Engineer: The target is AP complex subunit sigma from Biomphalaria glabrata: MILFCFIVNKQGRIRLRRNYQHVQEKERELRDTAVINKCLMRSKKQCNFFSHDNMTVVYKMFTTLTLICGTTKDENELAIQELLNVFMDCIATYFQHVSELDIVYNIERVYIILDELIANGCVAYTSKERALVPLQLIDAGS

The starting minibinder is: NRREREKEEIAKMLMDFLPDIVAEQAKIMGDEVFEEHVRMIRKLLKRNGFSDEEIEEFIEEFRRMYEEAKKEAESQ

Backbone model:
Amino acid sequence: MILFCFIVNKQGRIRLRRNYQHVQEKERELRDTAVINKCLMRSKKQCNFFSHDNMTVVYKMFTTLTLICGTTKDENELAIQELLNVFMDCIATYFQHVSELDIVYNIERVYIILDELIANGCVAYTSKERALVPLQLIDAGS
Amino acid sequence: NRREREKEEIAKMLMDFLPDIVAEQAKIMGDEVFEEHVRMIRKLLKRNGFSDEEIEEFIEEFRRMYEEAKKEAESQ
């Protein structure tokens, strides 16, 4: 099960957040801070996942941004790495490039992509073409 | 309700992001670029169901932050 997904900048400030597991807000904020700090302190030579408490954290660094997923221990880390690759590819395809400003000023569109890939903590679509359909329909109907 | 939670999350993210813009533009006295950020924020908030009153209150606070930061930069 996917427990949460973040996009953060170099300073660890959250630009996008989805939580798929109910956790008390105070406890969640402490966890999120600890997970984000661990991700940002890792070197580029280390693998893109690690254990944190009773979960696996999978992350992917893209220029000035880092995508982070927390999962239960029974989740396949390689499948989550591919999910993060697909998410990044969707963003890059829709915006032609990935920048923090594009994400911030179009954050609702980034959430639409994410919600096609992950539904209720489960991987839903794994195809870039399929995941972009809702945005294509929105843009055509505007 | 769901719509109010979505608006709250966007507002929280923007409030966390705005200091970066203020610091950059106040330092270089970048009024024209600052106003482009204001336009982009208006468009974002409008697309996400914020009322005109809510948008103007947000922009007024953002502009206040920018003007205060400009005063700090000028006094240095």

Analyst: All structures and binding outcomes here are computed, not measured.

Engineer: Is H37F predicted to bind more weakly or more strongly than the starting design?

Analyst: Much more weakly, by prediction. His37, in the binder's second helix, touches target Leu101 and hydrogen-bonds to target Tyr105. Phenylalanine still meets Tyr105 but cannot form that bond, and the pose shifts, suggesting the bond helps position the binder.

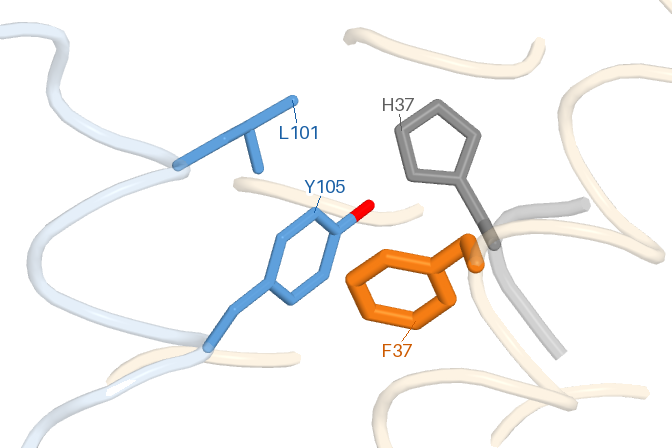
H37F near target Leu101 and Tyr105, with the old side chain gray, the new orange and target residues blue. In every panel, a dashed line is a polar contact in that particular model; the text counts only contacts that most of the models share.

Engineer: Is computed binding lower or higher after I21L, in the binder's first helix?

Analyst: Predicted higher, so this becomes the incumbent. Both side chains only graze target Tyr105, and binder Asp16 loses its salt bridge to target Arg15, so the contacts don't explain the gain.

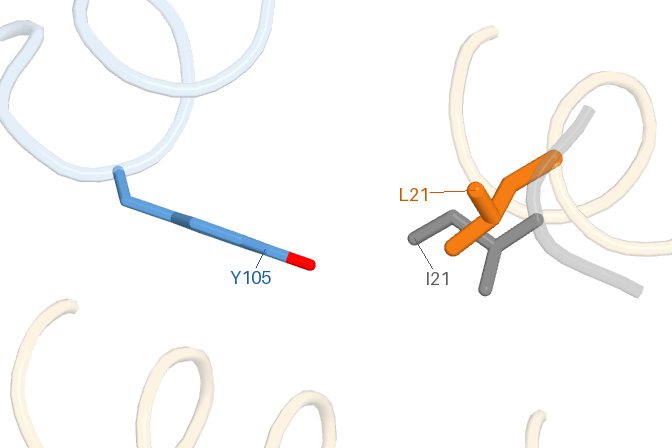
I21L beside target Tyr105.

Engineer: Can E9T/D31E be expected to out-bind the incumbent?

Analyst: Yes, in the model, and both substitutions carry forward. Binder position 9 trades a salt bridge with target Arg17 for contact with target Tyr111, while position 31 stays off the target. Like-charge encounters with target Arg17 and Arg18 disappear, perhaps helping, though a salt bridge to Arg18 also goes.

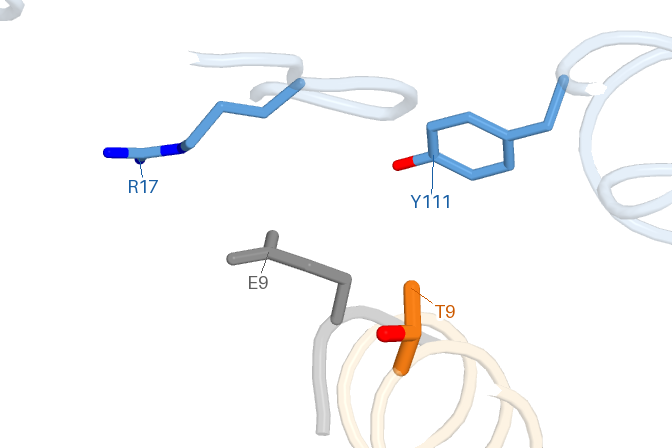
E9T with target Arg17 and Tyr111.

Engineer: Sort M13D/M40K/S51T by its prediction: stronger binder, weaker binder or no change?

Analyst: A weaker binder, as computed. Binder Met13 rests against target Val104 and Ile107; aspartate leaves that hydrophobic patch to hydrogen-bond with target Tyr111, and the pose moves. Binder Lys40 keeps methionine's contact with target Tyr105, and loop position 51 makes no lasting contact. Position 13 is the likeliest cause, but isn't isolated.

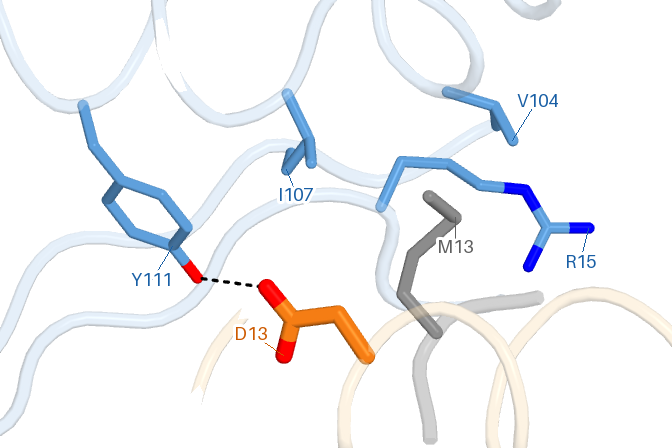
M13D among target Val104, Ile107 and Tyr111.

Engineer: Would the modelled binding of I10Y be weaker or stronger than the incumbent's?

Analyst: Far weaker, the prediction suggests. Binder Ile10 nestles against target Ile107, and with tyrosine no reliable binding arrangement emerges. The ring may be too bulky there.

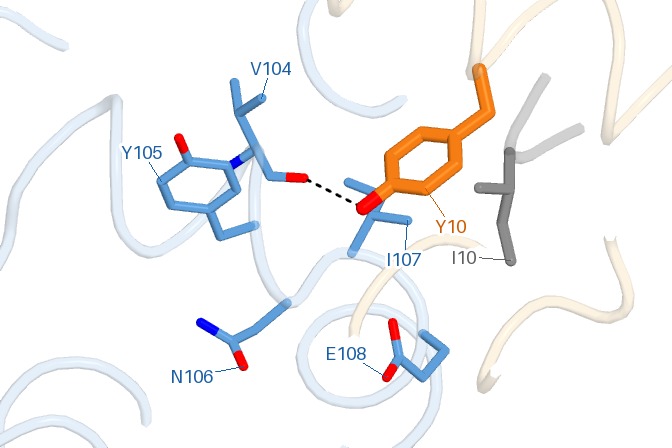
I10Y near target Ile107.

Engineer: Is modelled binding lower or higher after M13D/V22S/I41S?

Analyst: Predicted much lower. Binder Asp13 again swaps target Val104 and Ile107 for Tyr111. Binder Ile41 lies against target Tyr105, which the small serine scarcely reaches, and position 22 is off the interface. Losing hydrophobic cover on both helices plausibly adds up.

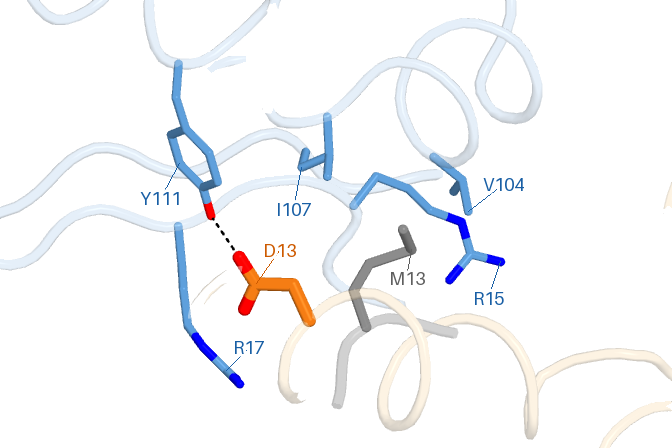
M13D with target Val104, Ile107 and Tyr111.

Engineer: Can E6F/P19A/A23K out-bind the incumbent in the predictions?

Analyst: It can, as modelled, and it becomes the new incumbent. Binder Glu6 has no stable contact, whereas phenylalanine lies against target Glu108 and Tyr111. Binder Leu14 also gains target Tyr105, although binder Thr9 and His37 lose some packing. Positions 19 and 23 stay off the target, but removing proline may steady the first helix, so the credit can't be assigned.

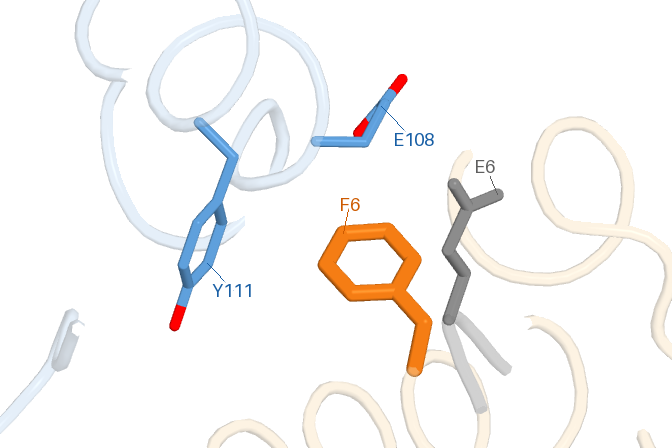
E6F beside target Glu108 and Tyr111.

Engineer: Which predicted bin for T9F/H37F: stronger, weaker or unchanged?

Analyst: Predicted weaker, by a wide margin. Binder Thr9 only brushes target Tyr111, while Phe9 spreads over target Ile14, Leu16, Arg17 and Tyr111. But binder Phe37 forfeits the hydrogen bond to target Tyr105, and binder Leu14 and Ile41 lose that ring too. The added contact seems unable to compensate.

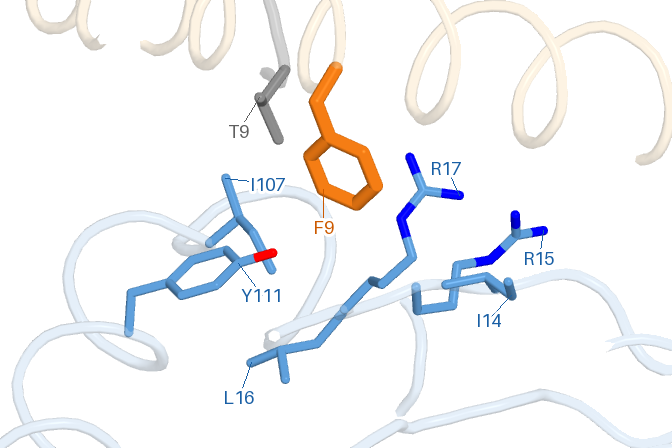
T9F among target Ile14, Leu16, Arg17 and Tyr111.

Engineer: Would M40V be expected to bind more weakly or more strongly?

Analyst: More weakly, by prediction. Both binder side chains touch target Tyr105, so contacts alone don't explain it. Valine is shorter and branches next to the backbone, which may suit this helical position less well.

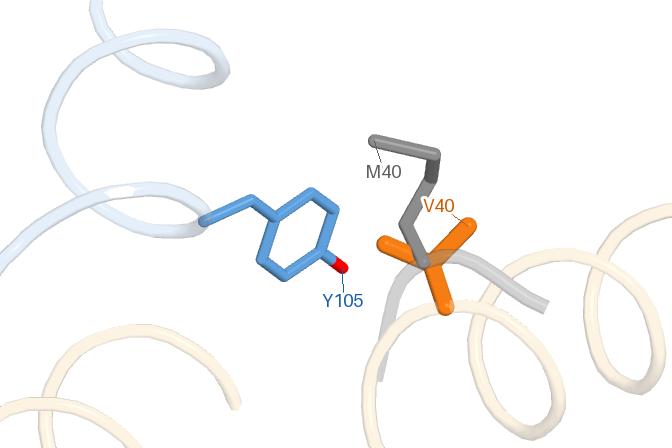
M40V beside target Tyr105.

Engineer: Is predicted binding lower or higher after F6M?

Analyst: Neither; the prediction is essentially the same, so binder Phe6 stays. Methionine covers the same target Glu108 and Tyr111, suggesting a ring is optional. Binder Thr9 regains Tyr111, while binder Asn48 loses its hydrogen bond to Glu108.

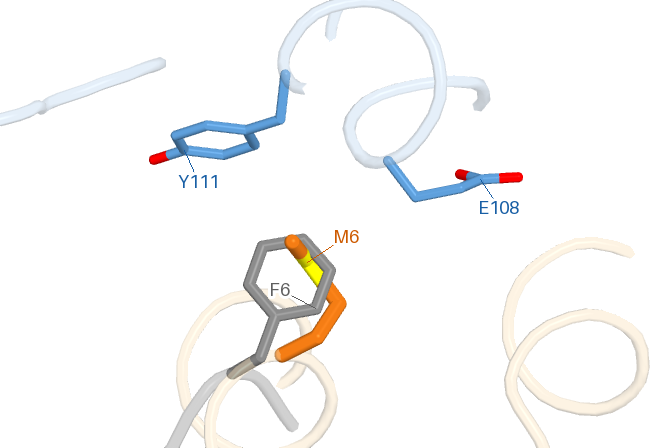
F6M with target Glu108 and Tyr111.

Engineer: Is F6Y/M40L predicted to out-bind the incumbent?

Analyst: No, it ties in the model, and the incumbent stands. Binder Tyr6 keeps phenylalanine's contacts, reaches target Ile112 and hydrogen-bonds to target Asp115, which also pairs with binder Arg5. Binder Leu40 still meets target Tyr105. The new polar links may only repay the cost of displacing water.

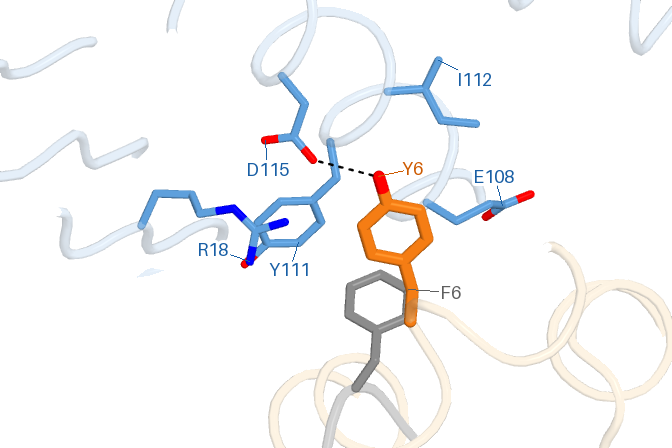
F6Y among target Glu108, Tyr111, Ile112 and Asp115.

Engineer: Sort M40K by computed binding: stronger, weaker or no change?

Analyst: No predicted change. Lysine touches target Tyr105 as methionine does, probably with its hydrocarbon stem. That points further toward binder position 13 as the trouble in M13D/M40K/S51T.

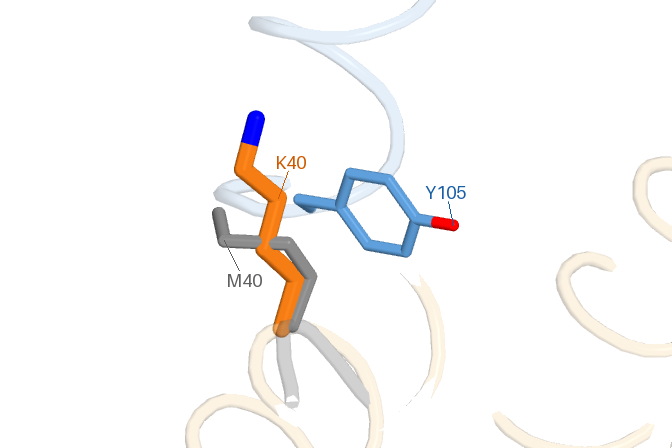
M40K beside target Tyr105.

Engineer: Would L14D/I41E make the predicted binding weaker or stronger?

Analyst: Much weaker, as modelled, with no trustworthy placement on the target. Binder Leu14 and Ile41 contact target Tyr105 from opposite helices. Carboxylates there would probably be costly to bury and could disturb the binder's own fold.

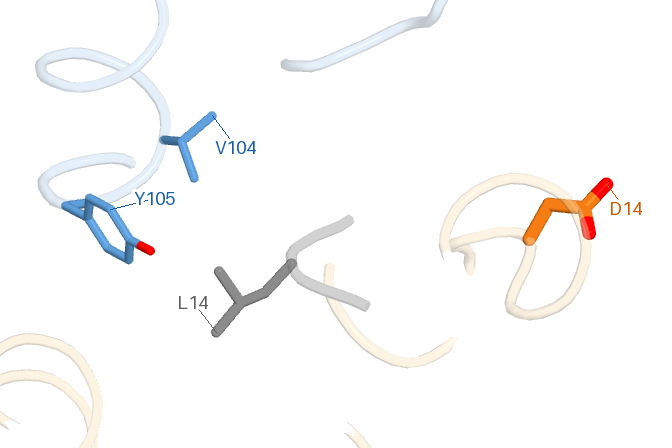
L14D, overlaid on the earlier design's pose, near target Val104 and Tyr105.

Engineer: Is computed binding lower or higher after M13E/F17K?

Analyst: Far lower, by prediction. Binder Glu13 gives up target Arg15, Val104 and Ile107 for a hydrogen bond to Tyr111. Binder Phe17 spans target Arg15, Glu100, Leu101 and Val104; lysine retains only Arg15 and Val104. Charges appear to be poor replacements on this largely nonpolar surface.

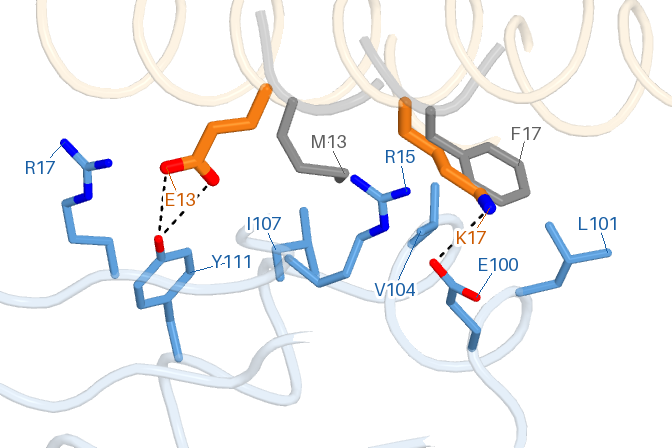
M13E/F17K around target Arg15, Val104, Ile107 and Tyr111.

Engineer: Can the F6L/L14F/L44M mutant be expected to out-bind the incumbent?

Analyst: No, it is predicted to fall far short. Binder Leu6 keeps target Tyr111 but loses Glu108, Phe14 adds target Val104 to Tyr105, and Met44 stays on Tyr105. Meanwhile binder Met13 leaves Val104 and Ile107. The larger Phe14 may crowd it out, though no substitution is isolated.

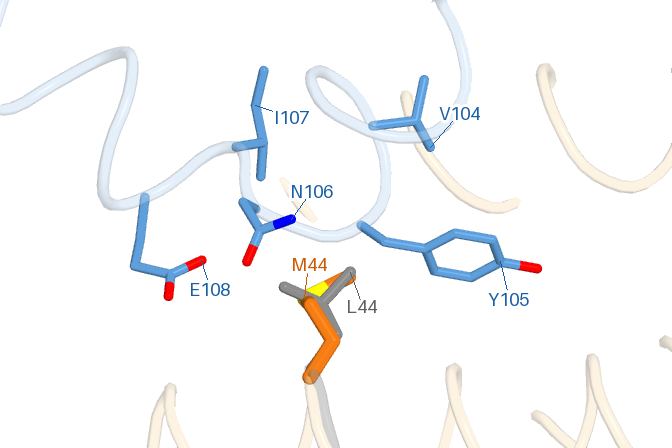
L44M near target Tyr105.

Engineer: Which bin for F17M alone?

Analyst: A much weaker binder, as computed. Methionine keeps target Arg15 and Val104 but loses Glu100 and Leu101, while binder Met13 slips off Val104 and binder Ile41 off Tyr105. Hydrophobicity alone seems insufficient; the broad, rigid ring probably supports neighbouring contacts.

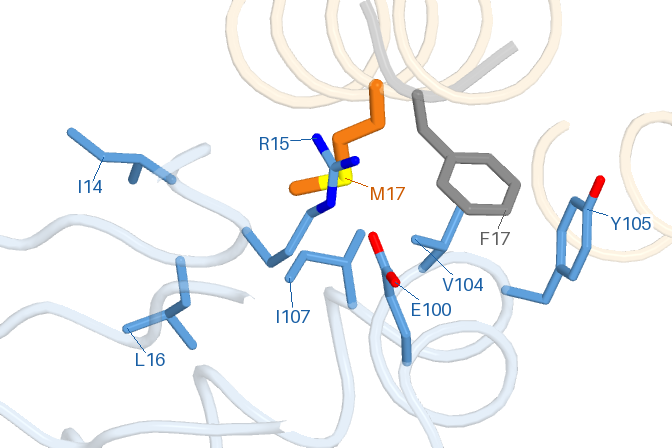
F17M with target Arg15, Glu100 and Val104.

Engineer: Is M40R predicted to bind more weakly or more strongly?

Analyst: Probably neither; the predictions are roughly equal. Arginine preserves the contact with target Tyr105. Like lysine, it has a long stem that can apparently stand in for methionine, leaving the charge in water.

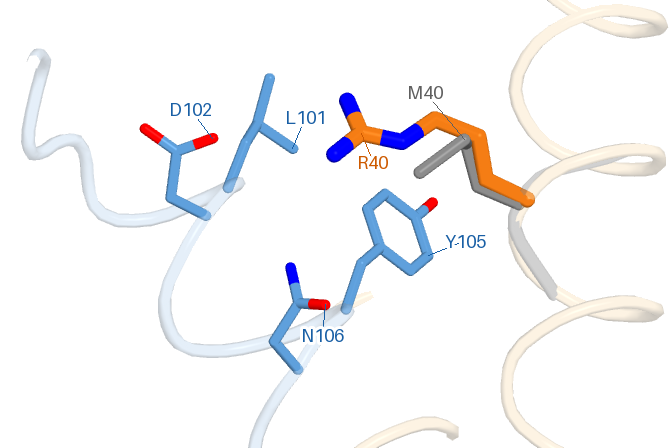
M40R near target Tyr105.

Engineer: Is modelled binding lower or higher after L14Y/I41W?

Analyst: Predicted much lower, and the complex has no dependable pose. Both original binder residues sit against target Tyr105, where large rings probably overfill the space.

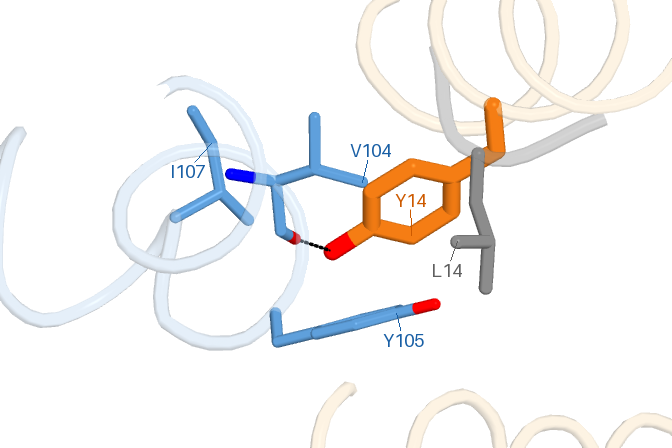
L14Y near target Val104, Tyr105 and Ile107.

Engineer: Can R47L out-bind the incumbent, as modelled?

Analyst: No, it falls short in the prediction. Binder Arg47 hydrogen-bonds to the backbone of target Tyr105 and forms a salt bridge with target Glu108. Leucine does neither, and binder Asn48 loses Glu108 too. Those links seem to outweigh arginine's unfavorable closeness to target Arg109.

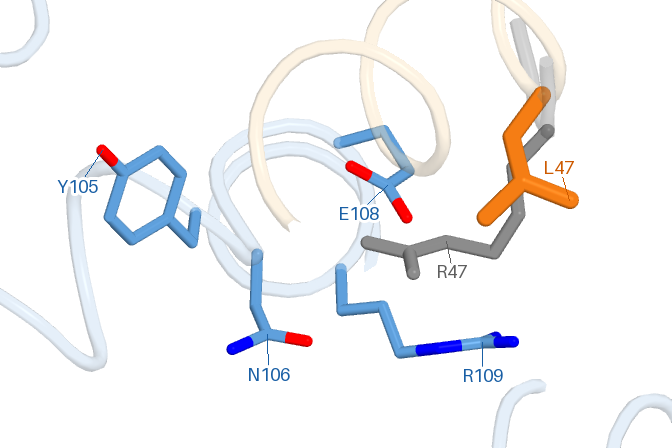
R47L with target Tyr105, Glu108 and Arg109.

Engineer: Which design comes out best overall?

Analyst: The one carrying E6F/E9T/P19A/I21L/A23K/D31E, predicted to bind far better than the start, with a confidently modelled interface: NRRERFKETIAKMLMDFLADLVKEQAKIMGEEVFEEHVRMIRKLLKRNGFSDEEIEEFIEEFRRMYEEAKKEAESQ

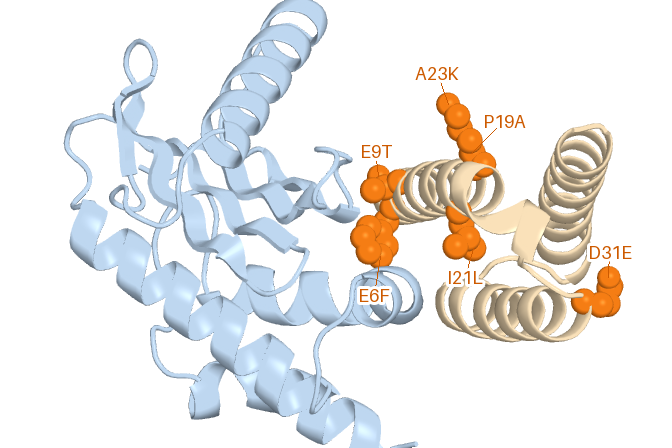
The final complex, with the target pale blue, the binder pale orange and side chains changed from the start as orange spheres.

Engineer: What does this target want from a binder?

Analyst: The predictions favor a closely fitted hydrophobic centre with polar anchors around it. On the binder's first helix, that means Ile10 and Met13 over target Ile107, Met13 also reaching Val104, and the ring of Phe17 across Arg15, Glu100, Leu101 and Val104. Position 6 accepts phenylalanine or methionine against target Glu108 and Tyr111, and apparently tyrosine too.

Target Tyr105 is best surrounded by medium aliphatic side chains at binder positions 14, 41 and 44, with His37 supplying a hydrogen bond. Binder position 40 tolerates long side chains, even positive ones, but valine fares worse. At the edges, binder Arg47 and Asn48 hold target Glu108, while binder Asp20 pairs with target Arg13 and Arg15, though that pairing is never tested by substitution.

The predictions disfavor removing the polar groups at binder positions 37 and 47, losing the ring at 17, and adding one at 10. Mutants with charges at 13, 14, 17 or 41, or rings at 14 or 41, also fare poorly, although those substitutions only appear in combination.